The target is a bacterial ABM domain-containing protein: MISREWKCTLPRRHRDGFMEHLYATGVAETSALPGYRGYQILERELPGDVAEVTLVTYWGSLEDIKAFAGEDIGVAVLYPGDEVYELVPETVVRHYGVVGAAWPTGKE

The starting binder is an antibody Fv: VH: EVTLKESGPALVKPTQTLTLTCTFSGFSHPSSAGLAGWIRQPPGKALEWLANIYLSDRKFYNPSLKNRLTISKDTSKNQVVLTMTNMDPVDTATYYCARIAPGGLDVWGQGTMVTVSS VL: DIQMTQSPSSLSASVGDRVTITCLASEDVYDDLAWYQQKPGKAPKLLIYAADELQSGVPSRFSGSGSGTDYTLTISSLQPEDFATYYCQQQDAYPWTFGGGTKVEIK

Predicted complex (target, then binder):
């Protein structure tokens, strides 16, 4: 299993609108592709009223990611409308082999 | 509230090309109109997936309908269009468009019945 | 293609009954499984996505479970408005495929 990690920063005031956008774009599109295995959205606060958001998507293989990202999988997939949120996205993304995982109970 | 509506002919003759338009309306993120699929249902039968179009304009088609399908979008008009060539009486069905959301098709049009006969 | 086999194809039940519908995939679909409800003359309505996640606005009497190739939709206490046809659908692989449907009828 492979993880694909994409990060961005944006002003905290735009965080809620951007989160809705992210669910309607990157999350929805990846979840509809073959080889998709799941996702996480990670968030933290940075100094200066900045939110950092990370979308981690999970895939069966590097090859499966090409249906989403094209042949050069290290290039981020960016969507129209991001500029409304003053988004500063990473344009290069990292991939990792998932060598172990366990989840606490997901009831919190 | 996001709603979808299919439009197109109710009757098509064999060998003709079918063109269906799905129009999105209501409160939607601009990206909603660019991420959709088409599904059909012959009378009394199960649902069959036809095609998806993605925000990146990537397109995926049911291979059982080899080269008969074309999907496109016009996000400025909030429309997704399906074209199906060489129609046959077995293609008689209700045709639905639906919005792709995380994990499923969360908003469907009411459907349009297309009859293919001489 | 991933084949989705629903059982039973139909059932008769009374209001208040617990109803269970099974969906069997020909290969692992990795929880990329949705359940839809369809009433006569109407479009399908999403009930459950990701095997066990309840769609917003869907009553809590509906639940999904399962993993791998074996998935279940449960209606804990059947209501008059639940008499409909139910479909499972996988979206792990193209083509996306639906089960044959399960018609739930009043007894």
């Amino acid at each position: 299993m492979i993880s694909r990690e994409w990060k961005c920063t944006l002003p905290r005031r735009h965080r809620d609108g951007f989160m809705e956008h992210l669910y309607a774009t990157g999350v929805a599109e990846t979840s509809a592709l073959p080889g998709y295995r799941g996702y996480q959205i990670l968030e933290r606060e940075l100094p200066g009223d900045v939110a950092e958001v990370t979308l981690v998507t999970y895939w069966g293989s590097l090859e499966d990611i090409k249906a989403f990202a094209g042949e050069d999988i290290g290039v981020a997939v960016l969507y129209p409308g991001d500029e409304v949120y003053e988004l500063v996205p990473e344009t290069v993304v990292r991939h990792y082999g998932v060598v172990g995982a366990a989840w606490p109970t997901g009831k919190e | 509230e996001v709603t979808l509506k299919e439009s197109g002919p109710a009757l098509v003759k064999p060998t003709q090309t079918l063109t269906l338009t799905c129009t999105f309306s209501g409160f939607s993120h601009p990206s909603s109109a660019g991420l959709a699929g088409w599904i059909r249902q012959p009378p009394g039968k199960a649902l069959e997936w036809l095609a998806n179009i993605y925000l990146s304009d990537r397109k995926f088609y049911n291979p059982s309908l080899k080269n008969r399908l074309t999907i496109s979008k016009d996000t400025s008009k909030n429309q997704v269009v399906l074209t199906m060539t060489n129609m046959d009486p077995v293609d008689t069905a209700t045709y639905y468009c639906a919005r792709i959301a995380p994990g499923g098709l969360d908003v469907w049009g009411q459907g349009t019945m297309v009859t293919v006969s001489s | 293609d991933i084949q989705m086999t629903q059982s039973p194809s139909s059932l008769s039940a009374s209001v208040g009954d617990r109803v269970t519908i099974t969906c069997l995939a020909s290969e692992d679909v990795y929880d990329d499984l949705a359940w839809y409800q369809q009433k006569p003359g109407k479009a399908p309505k999403l009930l459950i996505y990701a095997a066990d996640e309840l769609q917003s606005g869907v009553p809590s009497r509906f639940s999904g479970s399962g993993s791998g190739t074996d998935y279940t939709l449960t209606i804990s206490s059947l209501q008059p408005e639940d008499f409909a046809t139910y479909y499972c659908q996988q979206q792990d692989a193209y083509p996306w495929t639906f089960g044959g449907g399960t018609k739930v009828e009043i007894k």

The site combines helical residues, including His21, Glu29, Ser31, Ala32 and Phe68, with the Leu33 to Tyr36 loop and strand residue Arg37. Binder residues are marked HC (heavy chain) or LC (light chain) and numbered sequentially along each chain; unmarked residues belong to the target. All structures and outcomes here come from prediction rather than experiment.

HC Ile100 grazes Ala28 and Ala32, HC Ala101 grazes Ala28 and Ser31, and LC Tyr30 rests against Arg37. Is there any binding benefit from HC I100Y/A101S with LC Y30E?

None: the combination is a large predicted liability. The mutant has no reliable bound arrangement. Tyrosine may crowd the helix, but no single mutation can be blamed.

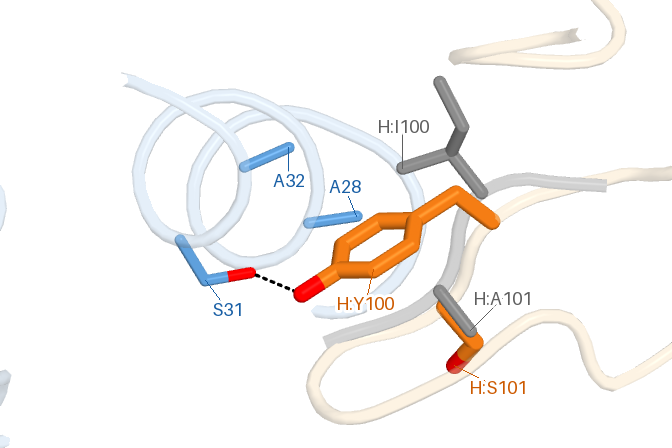
HC I100Y/A101S beside Ala28, Ser31 and Ala32, with old side chains gray, new ones orange and target residues blue. Only one of the repeated predictions is pictured each time, with dashes for its possible hydrogen bonds; the discussion ignores those that don't recur across predictions.

HC His29 hydrogen-bonds to His21 and Tyr85, HC Leu55 contacts Thr25, Glu29 and Tyr79, and HC Pro102 lies against Tyr23, Val27 and Ala28. Does HC H29N/L55I/P102N sacrifice binding strength?

No, predicted strength is preserved, though the mutant is not adopted. HC Asn29 still bonds to His21, HC Ile55 keeps leucine's partners, and HC Asn102 retains only Val27. The lost contacts may be dispensable.

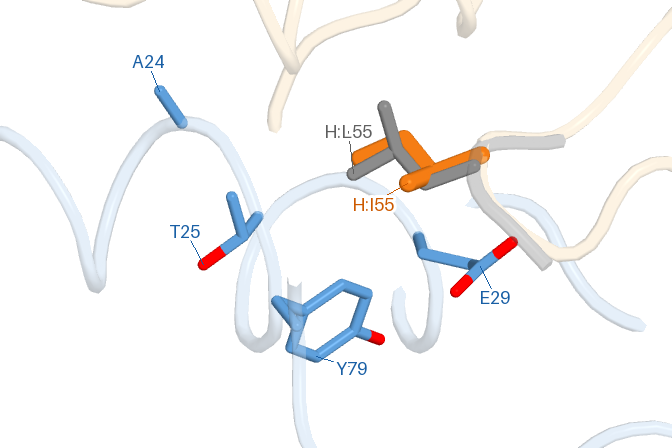
HC L55I among Ala24, Thr25, Glu29 and Tyr79.

HC Ile100 only brushes Ala28 and Ala32. What does HC I100L alone do to the interaction?

It greatly loosens the modelled interaction, leaving no dependable pose. Such light contacts do not explain this; isoleucine's branching near the backbone may help shape its loop.

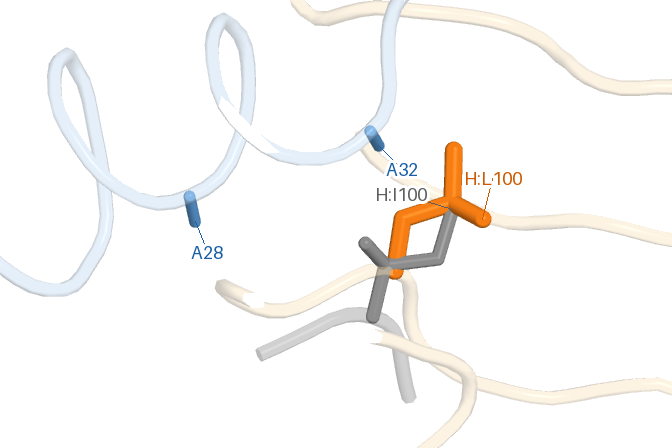
HC I100L near Ala28 and Ala32.

HC His29 bonds to His21 and Tyr85, LC Tyr30 meets Arg37, and LC Trp96 sits on Ala32. Would HC H29Q with LC Y30E/W96L hurt the binder's grip?

Yes, predicted binding weakens sharply, and no convincing complex forms. Removing two aromatic rings may strip away support, although the individual effects cannot be separated.

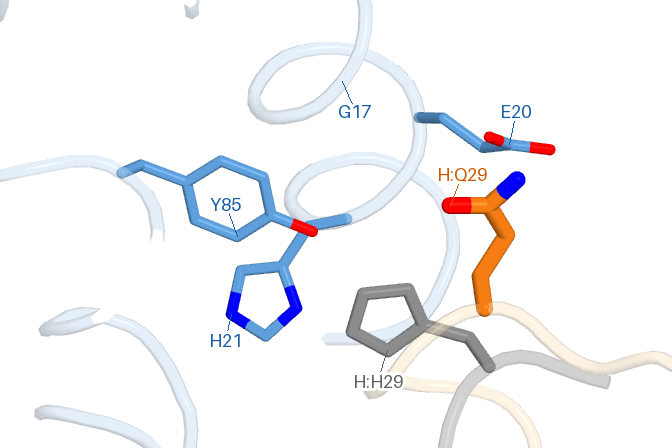
HC H29Q, overlaid on the earlier pose, with Gly17, Glu20, His21 and Tyr85.

HC Ser31 skims His21, Ala24 and Thr25, while LC Gln91 bonds to the target's Ser31 backbone. Does HC S31P with LC Q91L bring any binding benefit?

No, it is a predicted liability. Neither new residue holds a steady contact, and despite gains elsewhere, HC Arg58 and HC Gly103 lose bonds to Ala67 and Ser31, respectively. Replacing polar side chains with nonpolar ones may shift the fit.

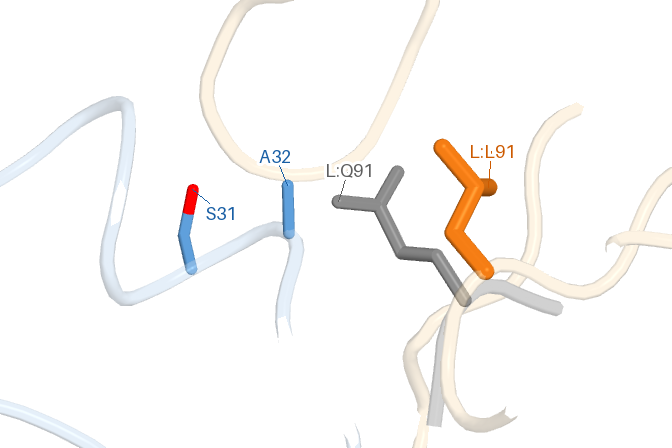
LC Q91L beside the target's Ser31 and Ala32.

LC Tyr94 bonds to the Ala32 backbone and leans on Pro34. Does LC Y94W sacrifice binding strength?

No, predicted strength improves, and this mutant becomes the working design. LC Trp94 gives up the hydrogen bond but stays against Pro34. Proline rings sit well on aromatic faces, and the broader indole probably offers a better one.

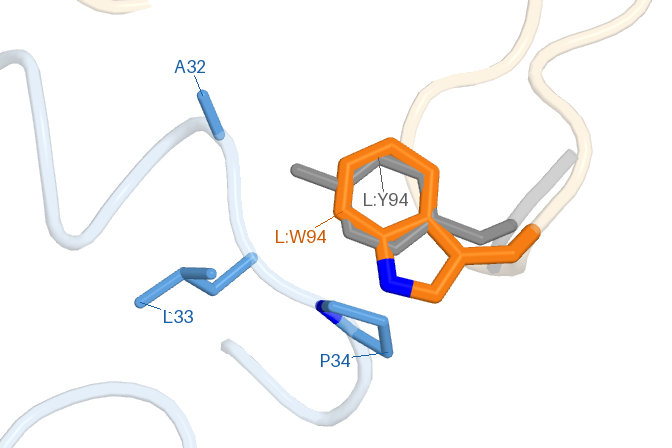
LC Y94W with Ala32, Leu33 and Pro34.

HC Pro102 contacts Tyr23, Val27 and Ala28. LC Asp32 grazes Tyr36 and Arg37, and LC Gln91 now only brushes Ser31 through Leu33. What does HC P102N with LC D32S/Q91G do to the interaction?

It tightens the modelled interaction, and all three mutations are carried forward. The new residues touch the target lightly at most, but HC Ser31 gains a bond to the Ala24 backbone and HC Leu55 engages Glu29. Some contact with Ser31 and Ala32 is lost. Smaller or more flexible residues may let the antibody settle differently.

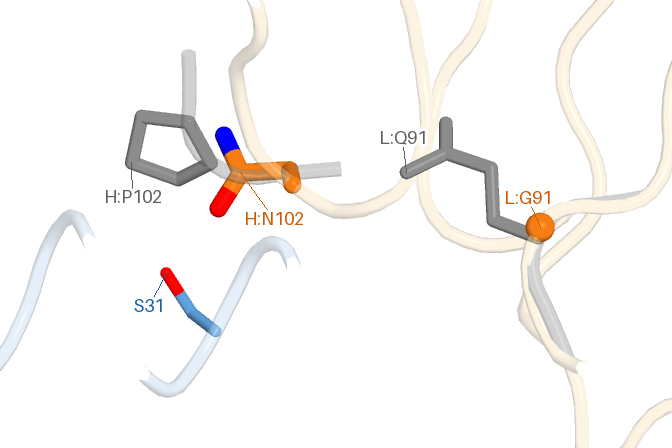
HC P102N and LC Q91G near the target's Ser31, with the old binder overlaid on the new pose.

HC Gly103 shares a backbone hydrogen bond with Ser31, LC Tyr30 lies along Arg37, and LC Gly91 skims Leu33 and Pro34. Would HC G103L with LC Y30W/G91I hurt the grip?

Yes, binding is expected to weaken. HC Leu103 reaches Ser31 and Tyr36, LC Trp30 keeps Arg37, and LC Ile91 makes only glancing contact, while LC Asp92 loses its bond to Gly35. Bulk in place of the glycines may disturb the loops.

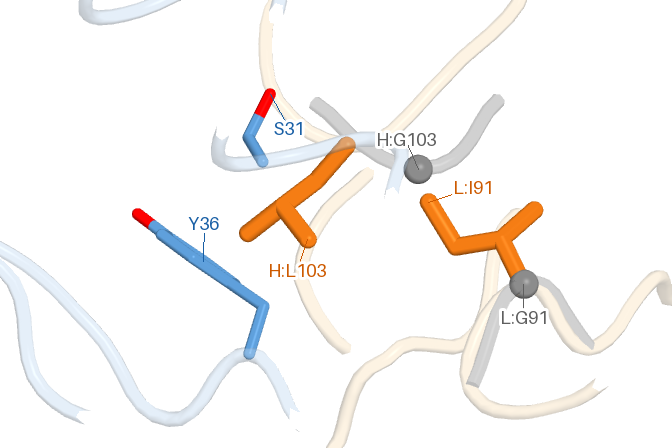
HC G103L and LC G91I near Ser31 and Tyr36, with the old binder overlaid on the new pose.

LC Gly91 lightly touches Leu33 and Pro34, and LC Trp94 covers Pro34. Is there any binding benefit from the reversion LC G91Q/W94Y?

None; the predicted cost is large. LC Tyr94 recovers its Ala32 bond and LC Gln91 grazes Ala32 and Leu33, but the HC loses contacts with Ala24 and Glu29. These LC positions seem to influence how both chains sit.

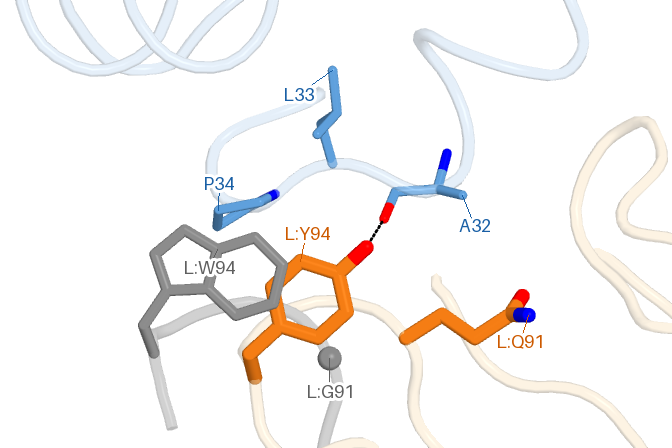
LC G91Q/W94Y beside Ala32, Leu33 and Pro34.

HC Ile100 now rests on Ala32, while LC Asp92 bonds to the Gly35 backbone and forms a salt bridge with Arg37. Does HC I100F with LC D92I sacrifice binding strength?

Yes, much of the predicted strength goes, and no trustworthy pose remains. Isoleucine cannot pair with arginine's charge, and phenylalanine may distort the HC loop. Either could suffice.

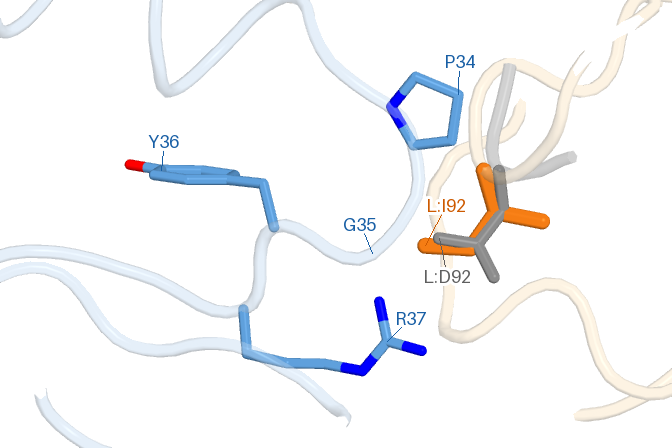
LC D92I, overlaid on the earlier pose, with Pro34, Gly35, Tyr36 and Arg37.

HC Tyr54 spans Glu29, Ala32 and Leu33 and bonds to the Ala32 backbone. LC Tyr30 meets Arg37, and LC Gly91 skims Leu33 and Pro34. What does HC Y54H with LC Y30E/G91V do to the interaction?

It loosens the computed interaction severely. HC His54 keeps the packing without the bond, LC Val91 has no steady contact, and LC Asp92 loses its Gly35 bond. LC Glu30 adds a salt bridge to Arg37, apparently too little to compensate.

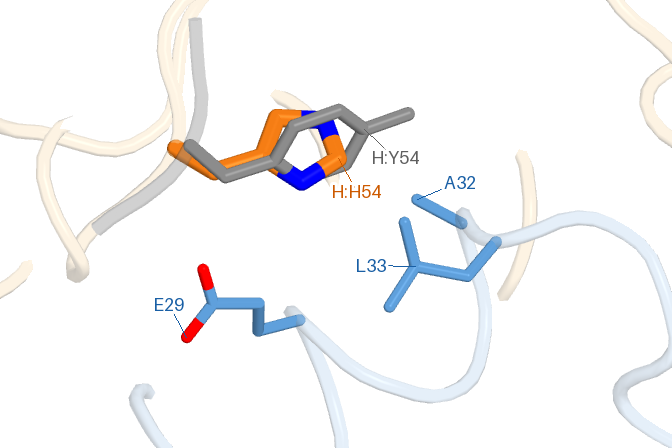
HC Y54H with Glu29, Ala32 and Leu33.

HC Leu55 nestles against Thr25, Glu29 and Tyr79, while LC Trp96 now only grazes Ala32 and Pro34. Would HC L55I with LC W96F hurt the grip?

No, the predicted grip improves, and both mutations join the working design. HC Ile55 keeps the same partners, LC Phe96 settles onto Pro34, and LC Asp92 adds a backbone bond to Gly35. The smaller ring may fit this loop better, though neither mutation is tested alone.

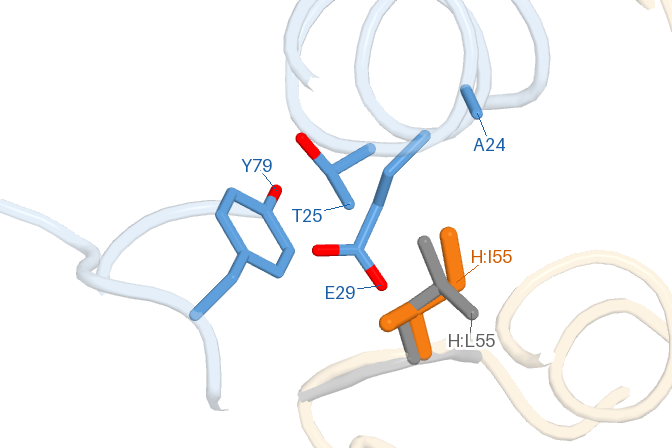
HC L55I beside Ala24, Thr25, Glu29 and Tyr79.

HC Leu105 has no lasting contact with the target. Does HC L105F offer any binding benefit?

Neither benefit nor harm is predicted, so leucine stays. Phenylalanine also makes no steady contact, which probably explains the indifference.

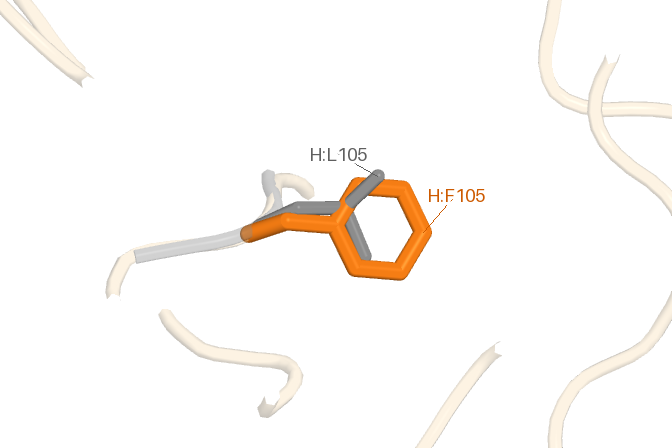
HC L105F, with no target residue close enough to draw.

HC Ile55 contacts Thr25, Glu29 and Tyr79, HC Phe60 rests on Ala67, and LC Tyr30 on Arg37. Does HC I55L/F60E with LC Y30T sacrifice binding strength?

Yes, predicted strength falls steeply. HC Leu55 keeps those partners and LC Thr30 hydrogen-bonds to Arg37, but HC Glu60 loses contact, and HC Arg58 shifts from Phe68 and Ala69 to Ala67. Lost aromatic packing is a plausible cause.

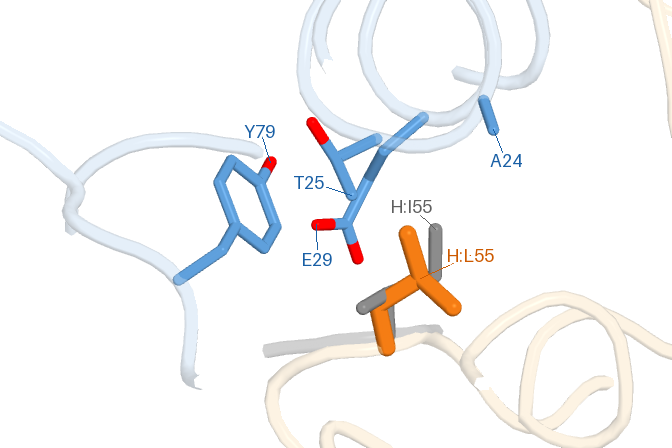
HC I55L among Ala24, Thr25, Glu29 and Tyr79.

HC Gly103 bonds to Ser31, backbone to backbone. What does HC G103F do to the interaction?

It loosens the modelled interaction. The ring lies against Ser31 and Tyr36, but the hydrogen bond disappears. Since the earlier leucine mutant kept a bond and also fared worse, the likelier problem is bulk or lost glycine flexibility.

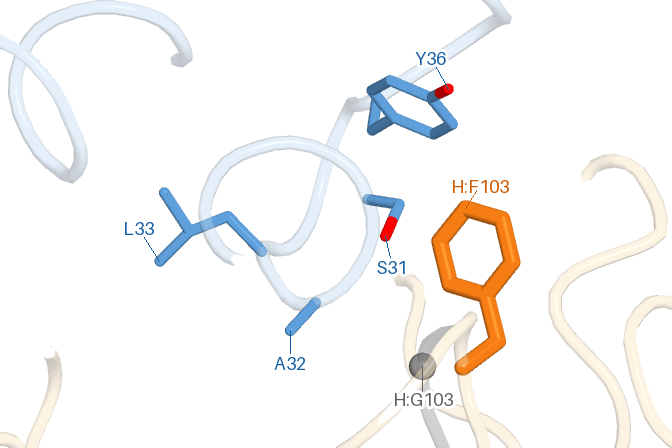
HC G103F with Ser31, Ala32, Leu33 and Tyr36.

LC Tyr30 lies against Arg37. Would LC Y30W alone hurt the grip?

No, binding is expected to hold steady, and tyrosine stays. Tryptophan makes the same contact, suggesting that either aromatic face suits the arginine.

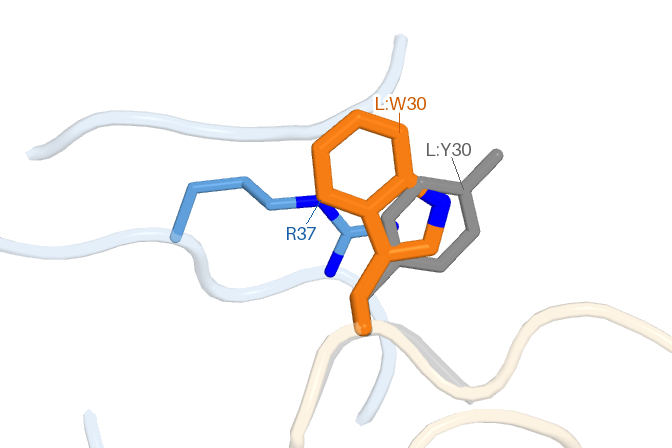
LC Y30W beside Arg37.

HC Tyr54, HC Ile55 and HC Ser56 surround Glu29 with packing and hydrogen bonds. Is there any binding benefit from HC Y54Q/I55R/S56I?

None: it is a major predicted liability. HC Arg55 forms a salt bridge with Glu29 and touches Tyr79, but HC Gln54 keeps only Leu33, HC Ile56 merely brushes Phe68, and HC His29 loses His21 and Ala24. A charge pair apparently cannot replace the fitted network around Glu29.

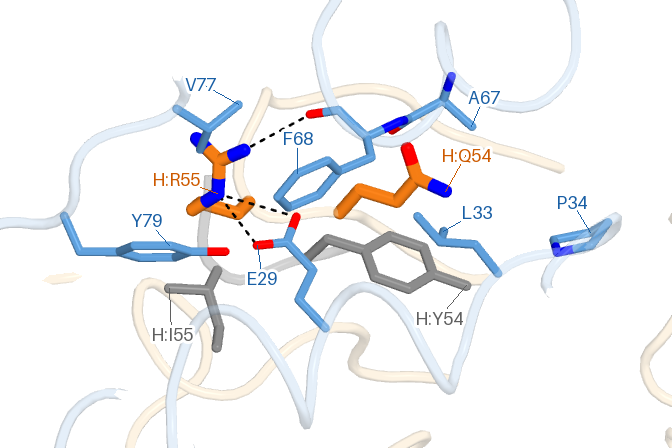
HC Y54Q/I55R with nearby residues including Glu29, Leu33, Phe68 and Tyr79.

The best design overall carries HC L55I/P102N and LC D32S/Q91G/Y94W/W96F, and is predicted to bind far better than the start: VH: EVTLKESGPALVKPTQTLTLTCTFSGFSHPSSAGLAGWIRQPPGKALEWLANIYISDRKFYNPSLKNRLTISKDTSKNQVVLTMTNMDPVDTATYYCARIANGGLDVWGQGTMVTVSS VL: DIQMTQSPSSLSASVGDRVTITCLASEDVYDSLAWYQQKPGKAPKLLIYAADELQSGVPSRFSGSGSGTDYTLTISSLQPEDFATYYCQQGDAWPFTFGGGTKVEIK

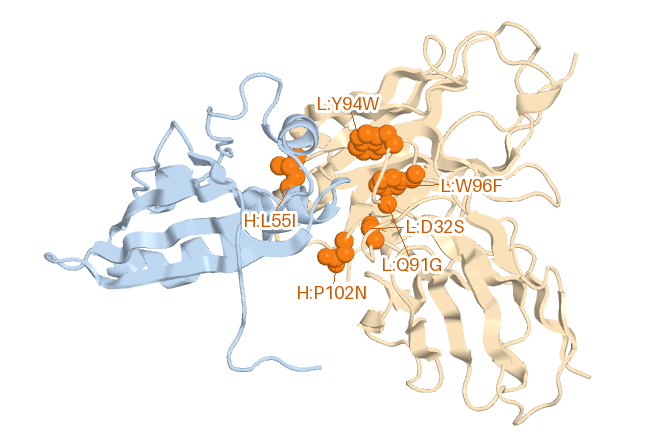
The final complex, with the target pale blue, the binder pale orange and side chains that differ from the start as orange spheres.

On the target's helices, the predictions favor close packing supported by hydrogen bonds. Glu29 takes bonds from the HC Ile55 backbone and the small, polar HC Ser56, while Ala32 is held by aromatic HC Tyr54 and branched HC Ile100. HC Gly103 bonds to the Ser31 backbone, HC His29 engages His21, and HC Arg58 and HC Phe60 cover Ala67 to Ala69.

Along the loop and strand, they favor LC Trp94 and LC Phe96 against Pro34, acidic LC Asp92 for Gly35 and Arg37, an aromatic ring at LC position 30, and probably glycine at LC position 91. They argue against replacing HC Ile100, even with leucine, enlarging HC Gly103, or trading fitted hydrogen bonds and packing for new salt bridges.